# Substitutions in a nanobody designed against a DUF3037 protein

The target is a DUF3037 domain-containing protein from Bacteroidota, and the sequence used may be a single domain of it. The site centres on a strand running from Lys39 to Glu43 and the loop that follows. Neighbouring helices contribute residues including Asp58, Lys61, Gln68, Phe117, Asp118 and Tyr121, and the C-terminal tail supplies Met128, Glu129 and Glu130.

Target sequence: MQEKNLYEYAIIRLLPNVEREEFLNVGLILFCKHKKFIKVAFEVDENRLKAFATIDVDFIKRNLLAFQQIANADKDAGLVATFDLPSRFRWLTAMRSSMIQTSRPHPGMCADLEKTFDRIYAQLVSQMEE

Starting nanobody: QVKLEESGGGSVQAGGSLRLSCAASGHSIRDYAVGWFRQVPGKEREGVARILVSAGTTWYADSVRDRFTISQDNAKNTVYLQMNSLKLEDTAIYYCTLKAVLPSSGGAPYDVWGQGTQVTVSS

Co-folded model of the target and the binder:
């Protein structure tokens, strides 16, 4: 019998203009408290990005990297990066009035957190043809 | 400019192994998803394997899952495709690809393709 891990994931969303409520799904965050696991990955499709007028691409890059740094508790990423792992996850997935937001967290159970991350990422964020 | 150098192709008997290499120059692969596509003449190109270098997350086509392994060596700016238990249907031209995954102020993100390397599997 395989040990099962309770995890939560959320889709990372880019909102270039929050007031228009237009967004792109650009990444994934996945968290498991018991295994002290958190992982963030993102990619931005250039064709989708070109559909938005007036895009500051360096600002987008900085914000996505900051999101990842907070998730990973990088010492230079500010106060939230000093919070414990569950608190960082809850803060990152609760943000509502910034260019980078997430979907609501979705719970699940799995035996292998890395493989589950890879599967969900391929399904929801980006994919080469099977 | 990013340039790709593919190597490691050739002929092998069914059941054998080959290792393809894709060495990039001109830019770090950390900003890319690196993938392998293959094409049999007269057929459409198909994706084989992909790694997102920054996170290490991987994807494999079902036809190669558990036989092929994609890996990276960031110090050499290189991605490898280890192909084990090769079958006749794996015969194709294999292309390494880079796709930019973060935006850049220097222009549009770009999609870079290698020249291709032939893999031939015989019985």
């Amino acid at each position: 019998m395989q040990e099962k891990n309770l995890y939560e994931y959320a889709i990372i969303r880019l909102l270039p203009n929050v007031e228009r409520e237009e967004f792109l799904n650009v990444g994934l965050i996945l968290f498991c408290k018991h295994k002290k696991f958190i992982k963030v990955a993102f990619e931005v499709d250039e064709n989708r990005l070109k559909a938005f007028a007036t895009i500051d691409v360096d600002f987008i890059k900085r914000n996505l990297l900051a999101f990842q740094q907070i998730a990973n508790a990088d010492k230079d990423a500010g106060l939230v990066a000093t919070f414990d792992l569950p608190s960082r996850f809850r803060w990152l997935t609760a943000m509502r009035s910034s260019m980078i937001q997430t979907s609501r967290p979705h719970p699940g159970m799995c035996a292998d957190l890395e493989k589950t991350f890879d599967r969900i990422y391929a399904q929801l964020v980006s994919q080469m043809e099977e | 400019q990013v340039k790709l150098e593919e190597s490691g192709g050739g002929s092998v008997q069914a059941g054998g192994s080959l290792r393809l290499s894709c060495a990039a120059s001109g830019h770090s692969i950390r900003d890319y998803a690196v993938g392998w596509f293959r094409q049999v003449p007269g057929k459409e190109r198909e994706g084989v394997a992909r790694i997102l270098v920054s996170a290490g997350t991987t994807w494999y086509a079902d036809s190669v899952r558990d036989r092929f392994t994609i890996s990276q060596d960031n110090a050499k700016n290189t991605v490898y495709l280890q192909m084990n238990s090769l079958k006749l249907e794996d015969t194709a031209i294999y292309y390494c690809t880079l796709k930019a995954v973060l935006p850049s102020s220097g222009g549009a993100p770009y999609d870079v393709w290698g020249q291709g390397t032939q893999v031939t599997v015989s019985s």

Every structure and binding outcome described here is a computational prediction, not a measurement. Residues are numbered sequentially along each chain, without an antibody numbering scheme.

In the starting design, CDR2 lies against target Lys39 and the helix bearing Tyr121, with binder Arg50 forming a salt bridge to target Glu43. CDR3 pairs its backbone with target Val44 and packs around Phe42, Val57 and Lys61. Each design below is one substitution in the current lead, initially the starting nanobody.

## Design 1: Ser54Tyr

In complex with the target, Ser54Tyr is predicted to enhance affinity. The original CDR2 serine makes no steady target contact, whereas tyrosine hydrogen-bonds to the backbone of target Phe42. The longer side chain probably brings a hydroxyl within reach of a strand that serine cannot engage. This design becomes the current lead.

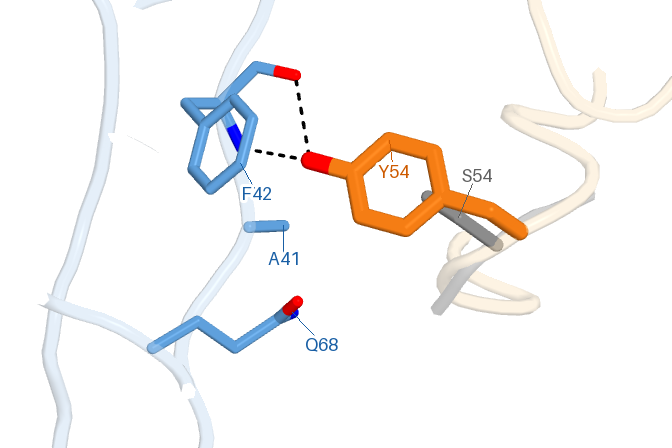
Ser54Tyr near target Ala41, Phe42 and Gln68, with the old side chain gray, the new one orange and target residues blue. Dashes in these pictures mark polar contacts in a single prediction; the text counts only contacts that most of the models share.

## Design 2: Ala55Val

With Ala55Val, binding is expected to fall sharply relative to the current lead. The backbone of Ala55, in CDR2, hydrogen-bonds to target Lys39, but the valine variant cannot be placed on the target with confidence. A branched side chain may be too bulky where the loop approaches the strand so closely. Ala55 stays.

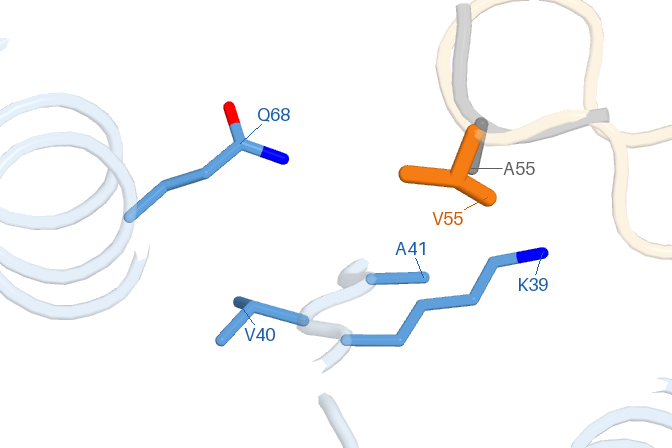
Ala55Val overlaid on the lead's pose, with target Lys39, Val40, Ala41 and Gln68.

## Design 3: Leu102Ser

Introduced into the current lead, Leu102Ser greatly loosens predicted binding. This CDR3 leucine packs against target Phe42 and Lys61, and with serine no reliable pose emerges. A small polar residue probably cannot cover the aromatic ring and the aliphatic part of the lysine as leucine does. Leu102 is retained.

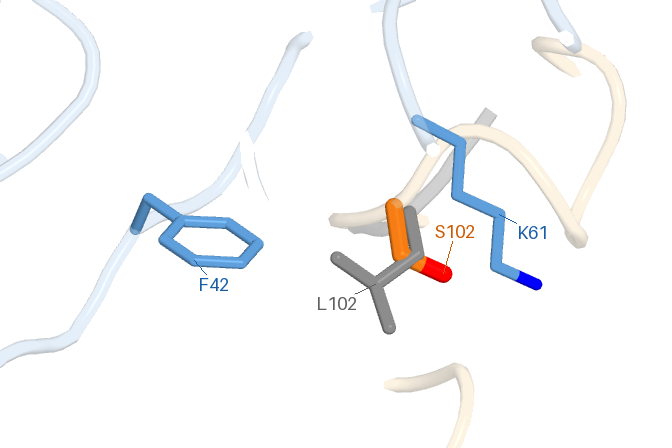
Leu102Ser overlaid on the lead's pose, beside target Phe42 and Lys61.

## Design 4: Tyr54Asn

Tyr54Asn probably makes little difference to predicted binding. The hydrogen bond to the target Phe42 backbone gives way to one with Gln68. Elsewhere, binder Ala55 gains packing against target Ala41, and Leu102 against Leu64 and Leu65, while binder Trp59 loses contact with target Ala122. These exchanges appear to balance, and the current lead keeps Tyr54.

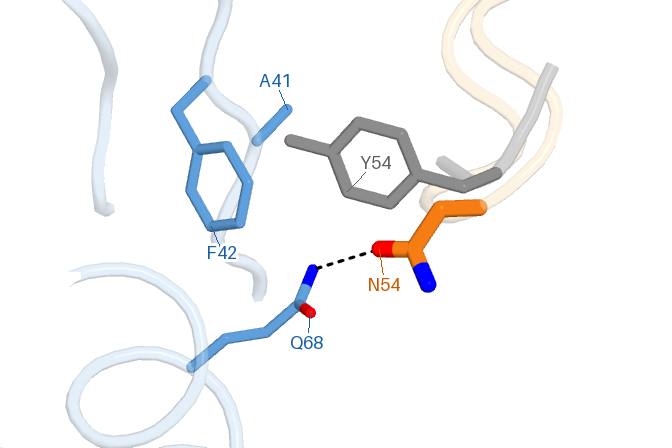
Tyr54Asn with target Ala41, Phe42 and Gln68.

## Design 5: Thr57Ala

The computed verdict on Thr57Ala is strong destabilization of binding. Thr57, in CDR2, packs against target Phe117, Asp118 and Tyr121, while alanine makes no steady contact. The neighbouring binder Thr58 also loses its hydrogen bond to Asp118. Threonine therefore seems both to fill this patch of the helix and to position the next residue. It stays in place.

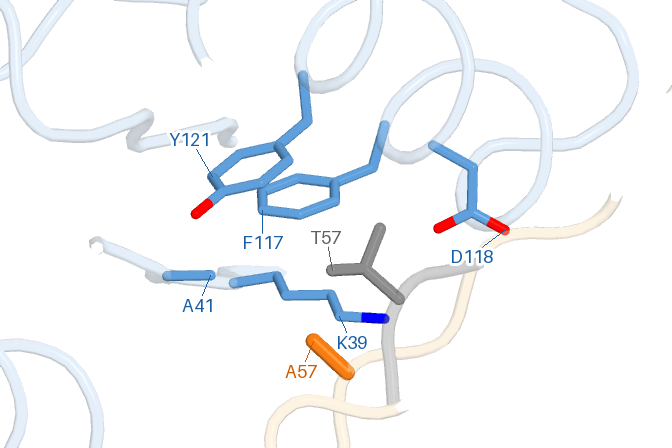
Thr57Ala with target Lys39, Ala41, Phe117, Asp118 and Tyr121.

## Design 6: Lys99Arg

Lys99Arg is modelled as an affinity-enhancing change. In CDR3, lysine forms a salt bridge with target Glu129, whereas arginine hydrogen-bonds to that residue's backbone. The guanidinium group keeps a positive charge near the acidic tail and may hold the main chain more steadily than lysine holds a flexible side chain. The current lead now carries Ser54Tyr + Lys99Arg.

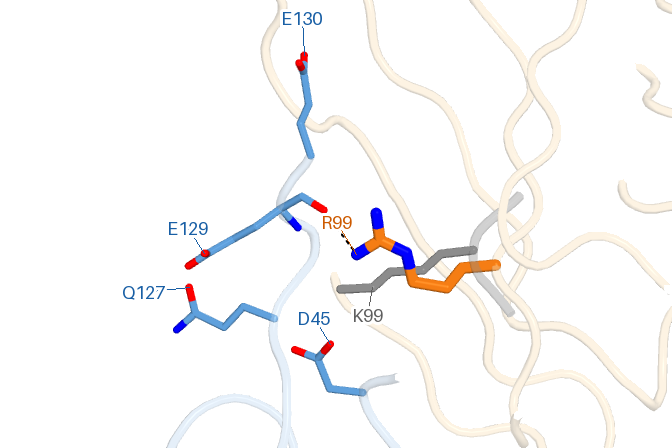
Lys99Arg with target Asp45, Gln127, Glu129 and Glu130.

## Design 7: Asp111Arg

With Asp111Arg, binding is expected to stay level with the current lead. The CDR3 aspartate has no steady target contact. Arginine adds a hydrogen bond to the backbone of target Glu129, and binder Arg99 gains a salt bridge with target Glu43. The contacts do not explain why these additions bring no benefit. The substitution is not carried forward.

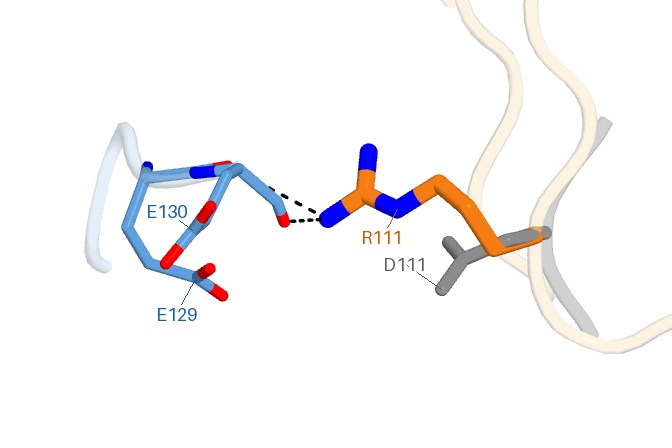
Asp111Arg near target Glu129 and Glu130.

## Design 8: Ser105Asp

Built into the current lead, Ser105Asp preserves predicted binding. In the lead, this CDR3 serine only grazes target Asp58 and Lys61. Aspartate puts a negative charge close to Asp58, which would ordinarily be unfavourable, but solvent may screen the repulsion at what seems to be the edge of the interface. Ser105 is kept.

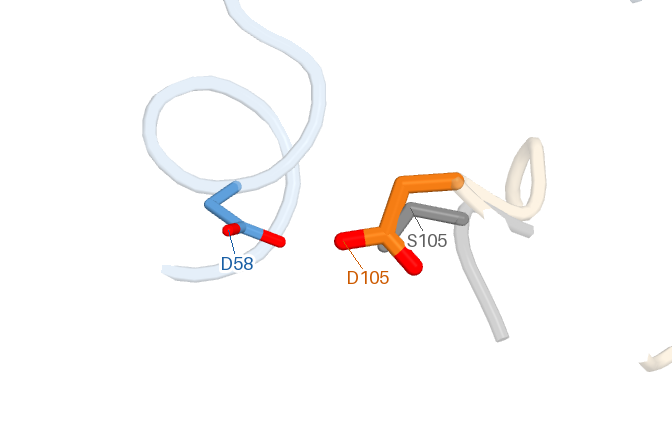
Ser105Asp beside target Asp58.

## Design 9: Ala55Val

Ala55Val, now alongside Arg99, is a probable severe impairment in the prediction. Alanine again provides the backbone hydrogen bond to target Lys39, and valine again leaves the binding pose uncertain. The same result in both backgrounds supports a local limit on side-chain size or branching. The current lead is unchanged.

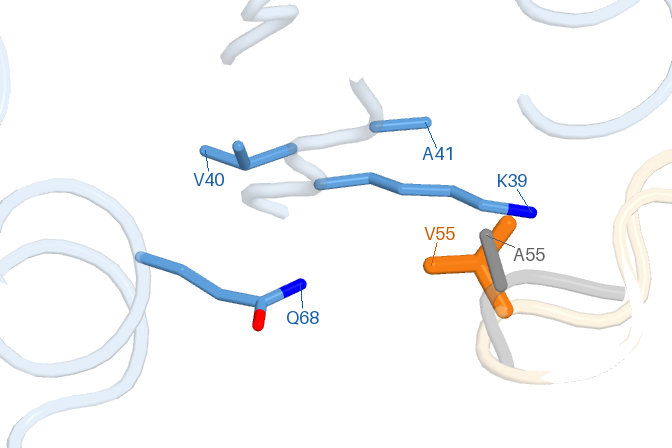
Ala55Val overlaid on the Arg99 lead's pose, with target Lys39, Val40, Ala41 and Gln68.

## Design 10: Gly35Phe

Gly35Phe is computed to be highly destabilizing for binding. Gly35, in CDR1, makes no steady target contact, yet the phenylalanine variant has no dependable pose. Lost contacts cannot account for this. A large ring might crowd the target's tail or the surrounding binder residues, and the glycine is retained.

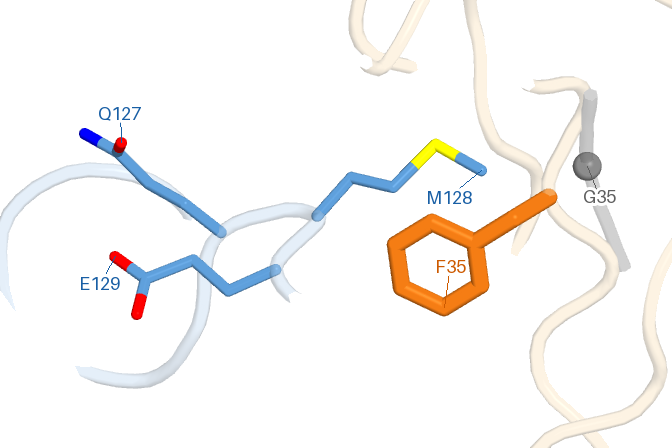
Gly35Phe overlaid on the lead's pose, near target Gln127, Met128 and Glu129.

## Design 11: Tyr54Phe

For the complex, Tyr54Phe is predicted to reduce affinity substantially. In the current lead, Tyr54 hydrogen-bonds to the target Phe42 backbone and packs against Phe42 and Gln68. Phenylalanine lacks only the hydroxyl, but no convincing complex is modelled.

Serine supports a pose without this bond, so its loss is unlikely to be the whole explanation. A bulky ring may be acceptable here only if it also satisfies the polar groups it covers. Tyr54 stays.

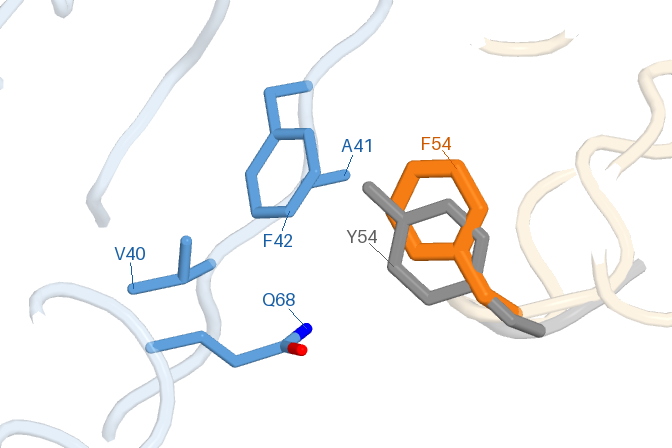
Tyr54Phe overlaid on the lead's pose, with target Val40, Ala41, Phe42 and Gln68.

## Design 12: Gly56Lys

Once Gly56Lys is introduced, binding is expected to drop far below that of the current lead. Gly56 makes only glancing contact with target Lys39, and the lysine variant has no well-defined placement. The CDR2 turn may need a backbone shape that glycine adopts easily, or the new charge may be repelled by Lys39. This design cannot separate those possibilities, and Gly56 remains.

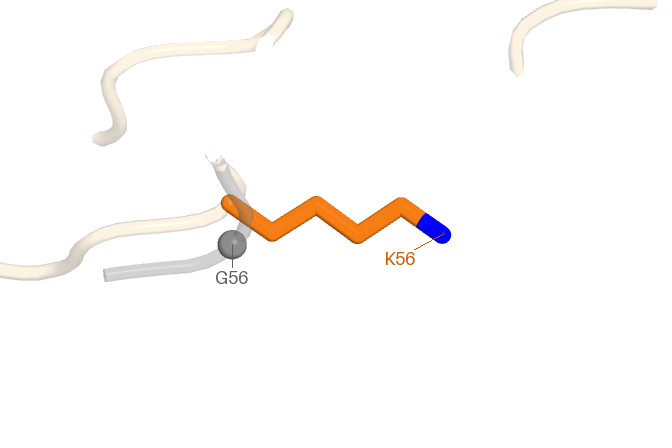
Gly56Lys, with no target residue close enough to be drawn.

## Design 13: Tyr110Ala

In the current lead, Tyr110Ala leaves predicted binding essentially intact. The CDR3 tyrosine packs against target Glu46 and hydrogen-bonds to its backbone, while alanine makes no steady contact. These interactions apparently contribute little net stability, although the contacts alone do not show why. With no gain from the change, Tyr110 is kept.

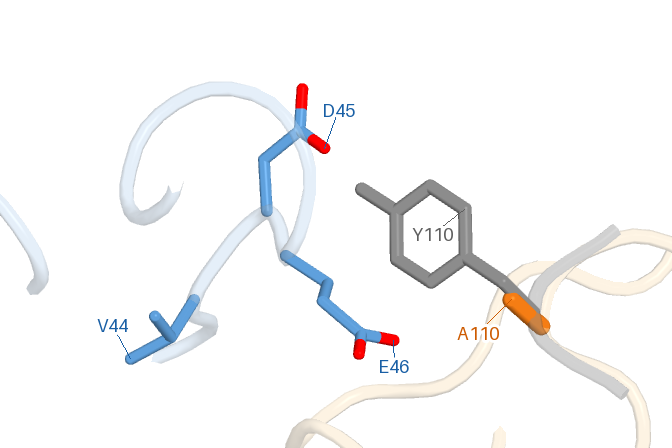
Tyr110Ala with target Val44, Asp45 and Glu46.

## Design 14: Ser104Leu

Ser104Leu is a likely major setback for modelled binding. The CDR3 serine lightly touches target Glu46 and Lys61, and leucine only brushes Glu46. The larger changes lie elsewhere: binder Pro103 loses its packing against target Val44, and Thr57 loses its packing against Asp118 and Tyr121. A bulky hydrophobic residue in these charged surroundings may shift the whole nanobody, disturbing CDR2 as well as CDR3. Ser104 stays.

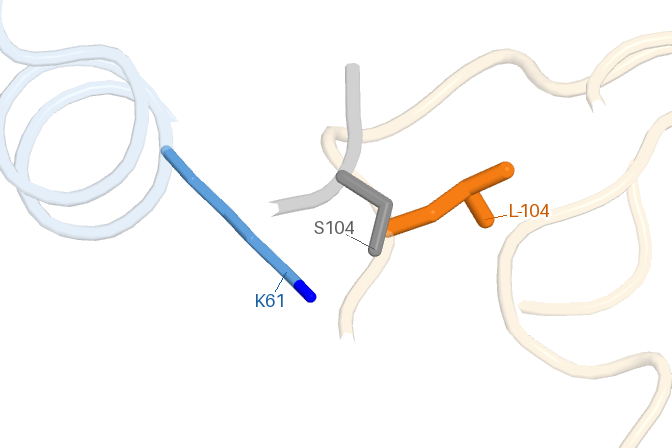
Ser104Leu near target Lys61.

## Design 15: Tyr54Asp

The prediction classes Tyr54Asp as strongly destabilizing for binding. Tyrosine's hydrogen bond to the target Phe42 backbone and its packing against Phe42 and Gln68 are given up, and no trustworthy pose results. The similarly sized asparagine is tolerated in the earlier Lys99 background, so charge is a likelier cause than size. Aspartate is costly to shield from water and cannot donate a hydrogen bond. The substitution is not adopted.

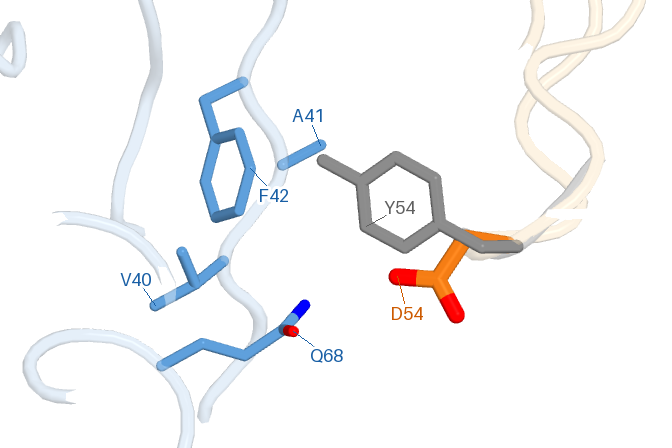
Tyr54Asp overlaid on the lead's pose, with target Val40, Ala41, Phe42 and Gln68.

## The resulting design

The best design overall is Ser54Tyr + Lys99Arg, from design 6. Its interface is modelled with confidence, and it is predicted to bind far better than the starting nanobody.

Final sequence: QVKLEESGGGSVQAGGSLRLSCAASGHSIRDYAVGWFRQVPGKEREGVARILVYAGTTWYADSVRDRFTISQDNAKNTVYLQMNSLKLEDTAIYYCTLRAVLPSSGGAPYDVWGQGTQVTVSS

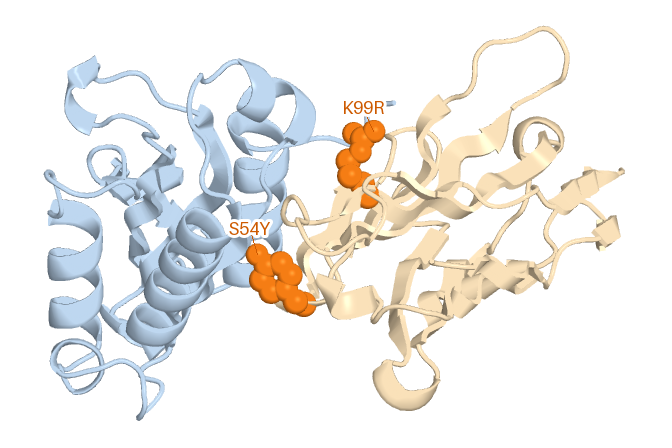
The whole final complex, with the target pale blue, the binder pale orange and the side chains that differ from the start as orange spheres.

## What the target favours in a binder

The predictions favour a close fit along the target's Lys39 to Val44 stretch, supported by packing on the adjacent helices. Binder Ala55 stays small beside the strand, Thr57 covers target Phe117, Asp118 and Tyr121, and Leu102 supplies a hydrophobic surface against Phe42 and Lys61. Binder Arg50, Val101 and Pro103 also contact this stretch, but their contributions are untested.

Both predicted gains come with side-chain hydrogen bonds to the target's backbone. Position 54 favours an uncharged residue able to donate such a bond, with tyrosine reaching Phe42 and asparagine faring similarly through Gln68. Position 99 favours arginine over lysine beside Glu129. Contacts are not all equally valuable, however: adding those of Arg111, removing those of Tyr110 or placing aspartate at 105 changes little.

The predictions argue against phenylalanine or aspartate at 54 and against trimming Thr57 or Leu102. They also disfavour the larger residues tried at Gly35, Ala55, Gly56 and Ser104, where a small side chain appears to matter even when it makes little direct contact with the target.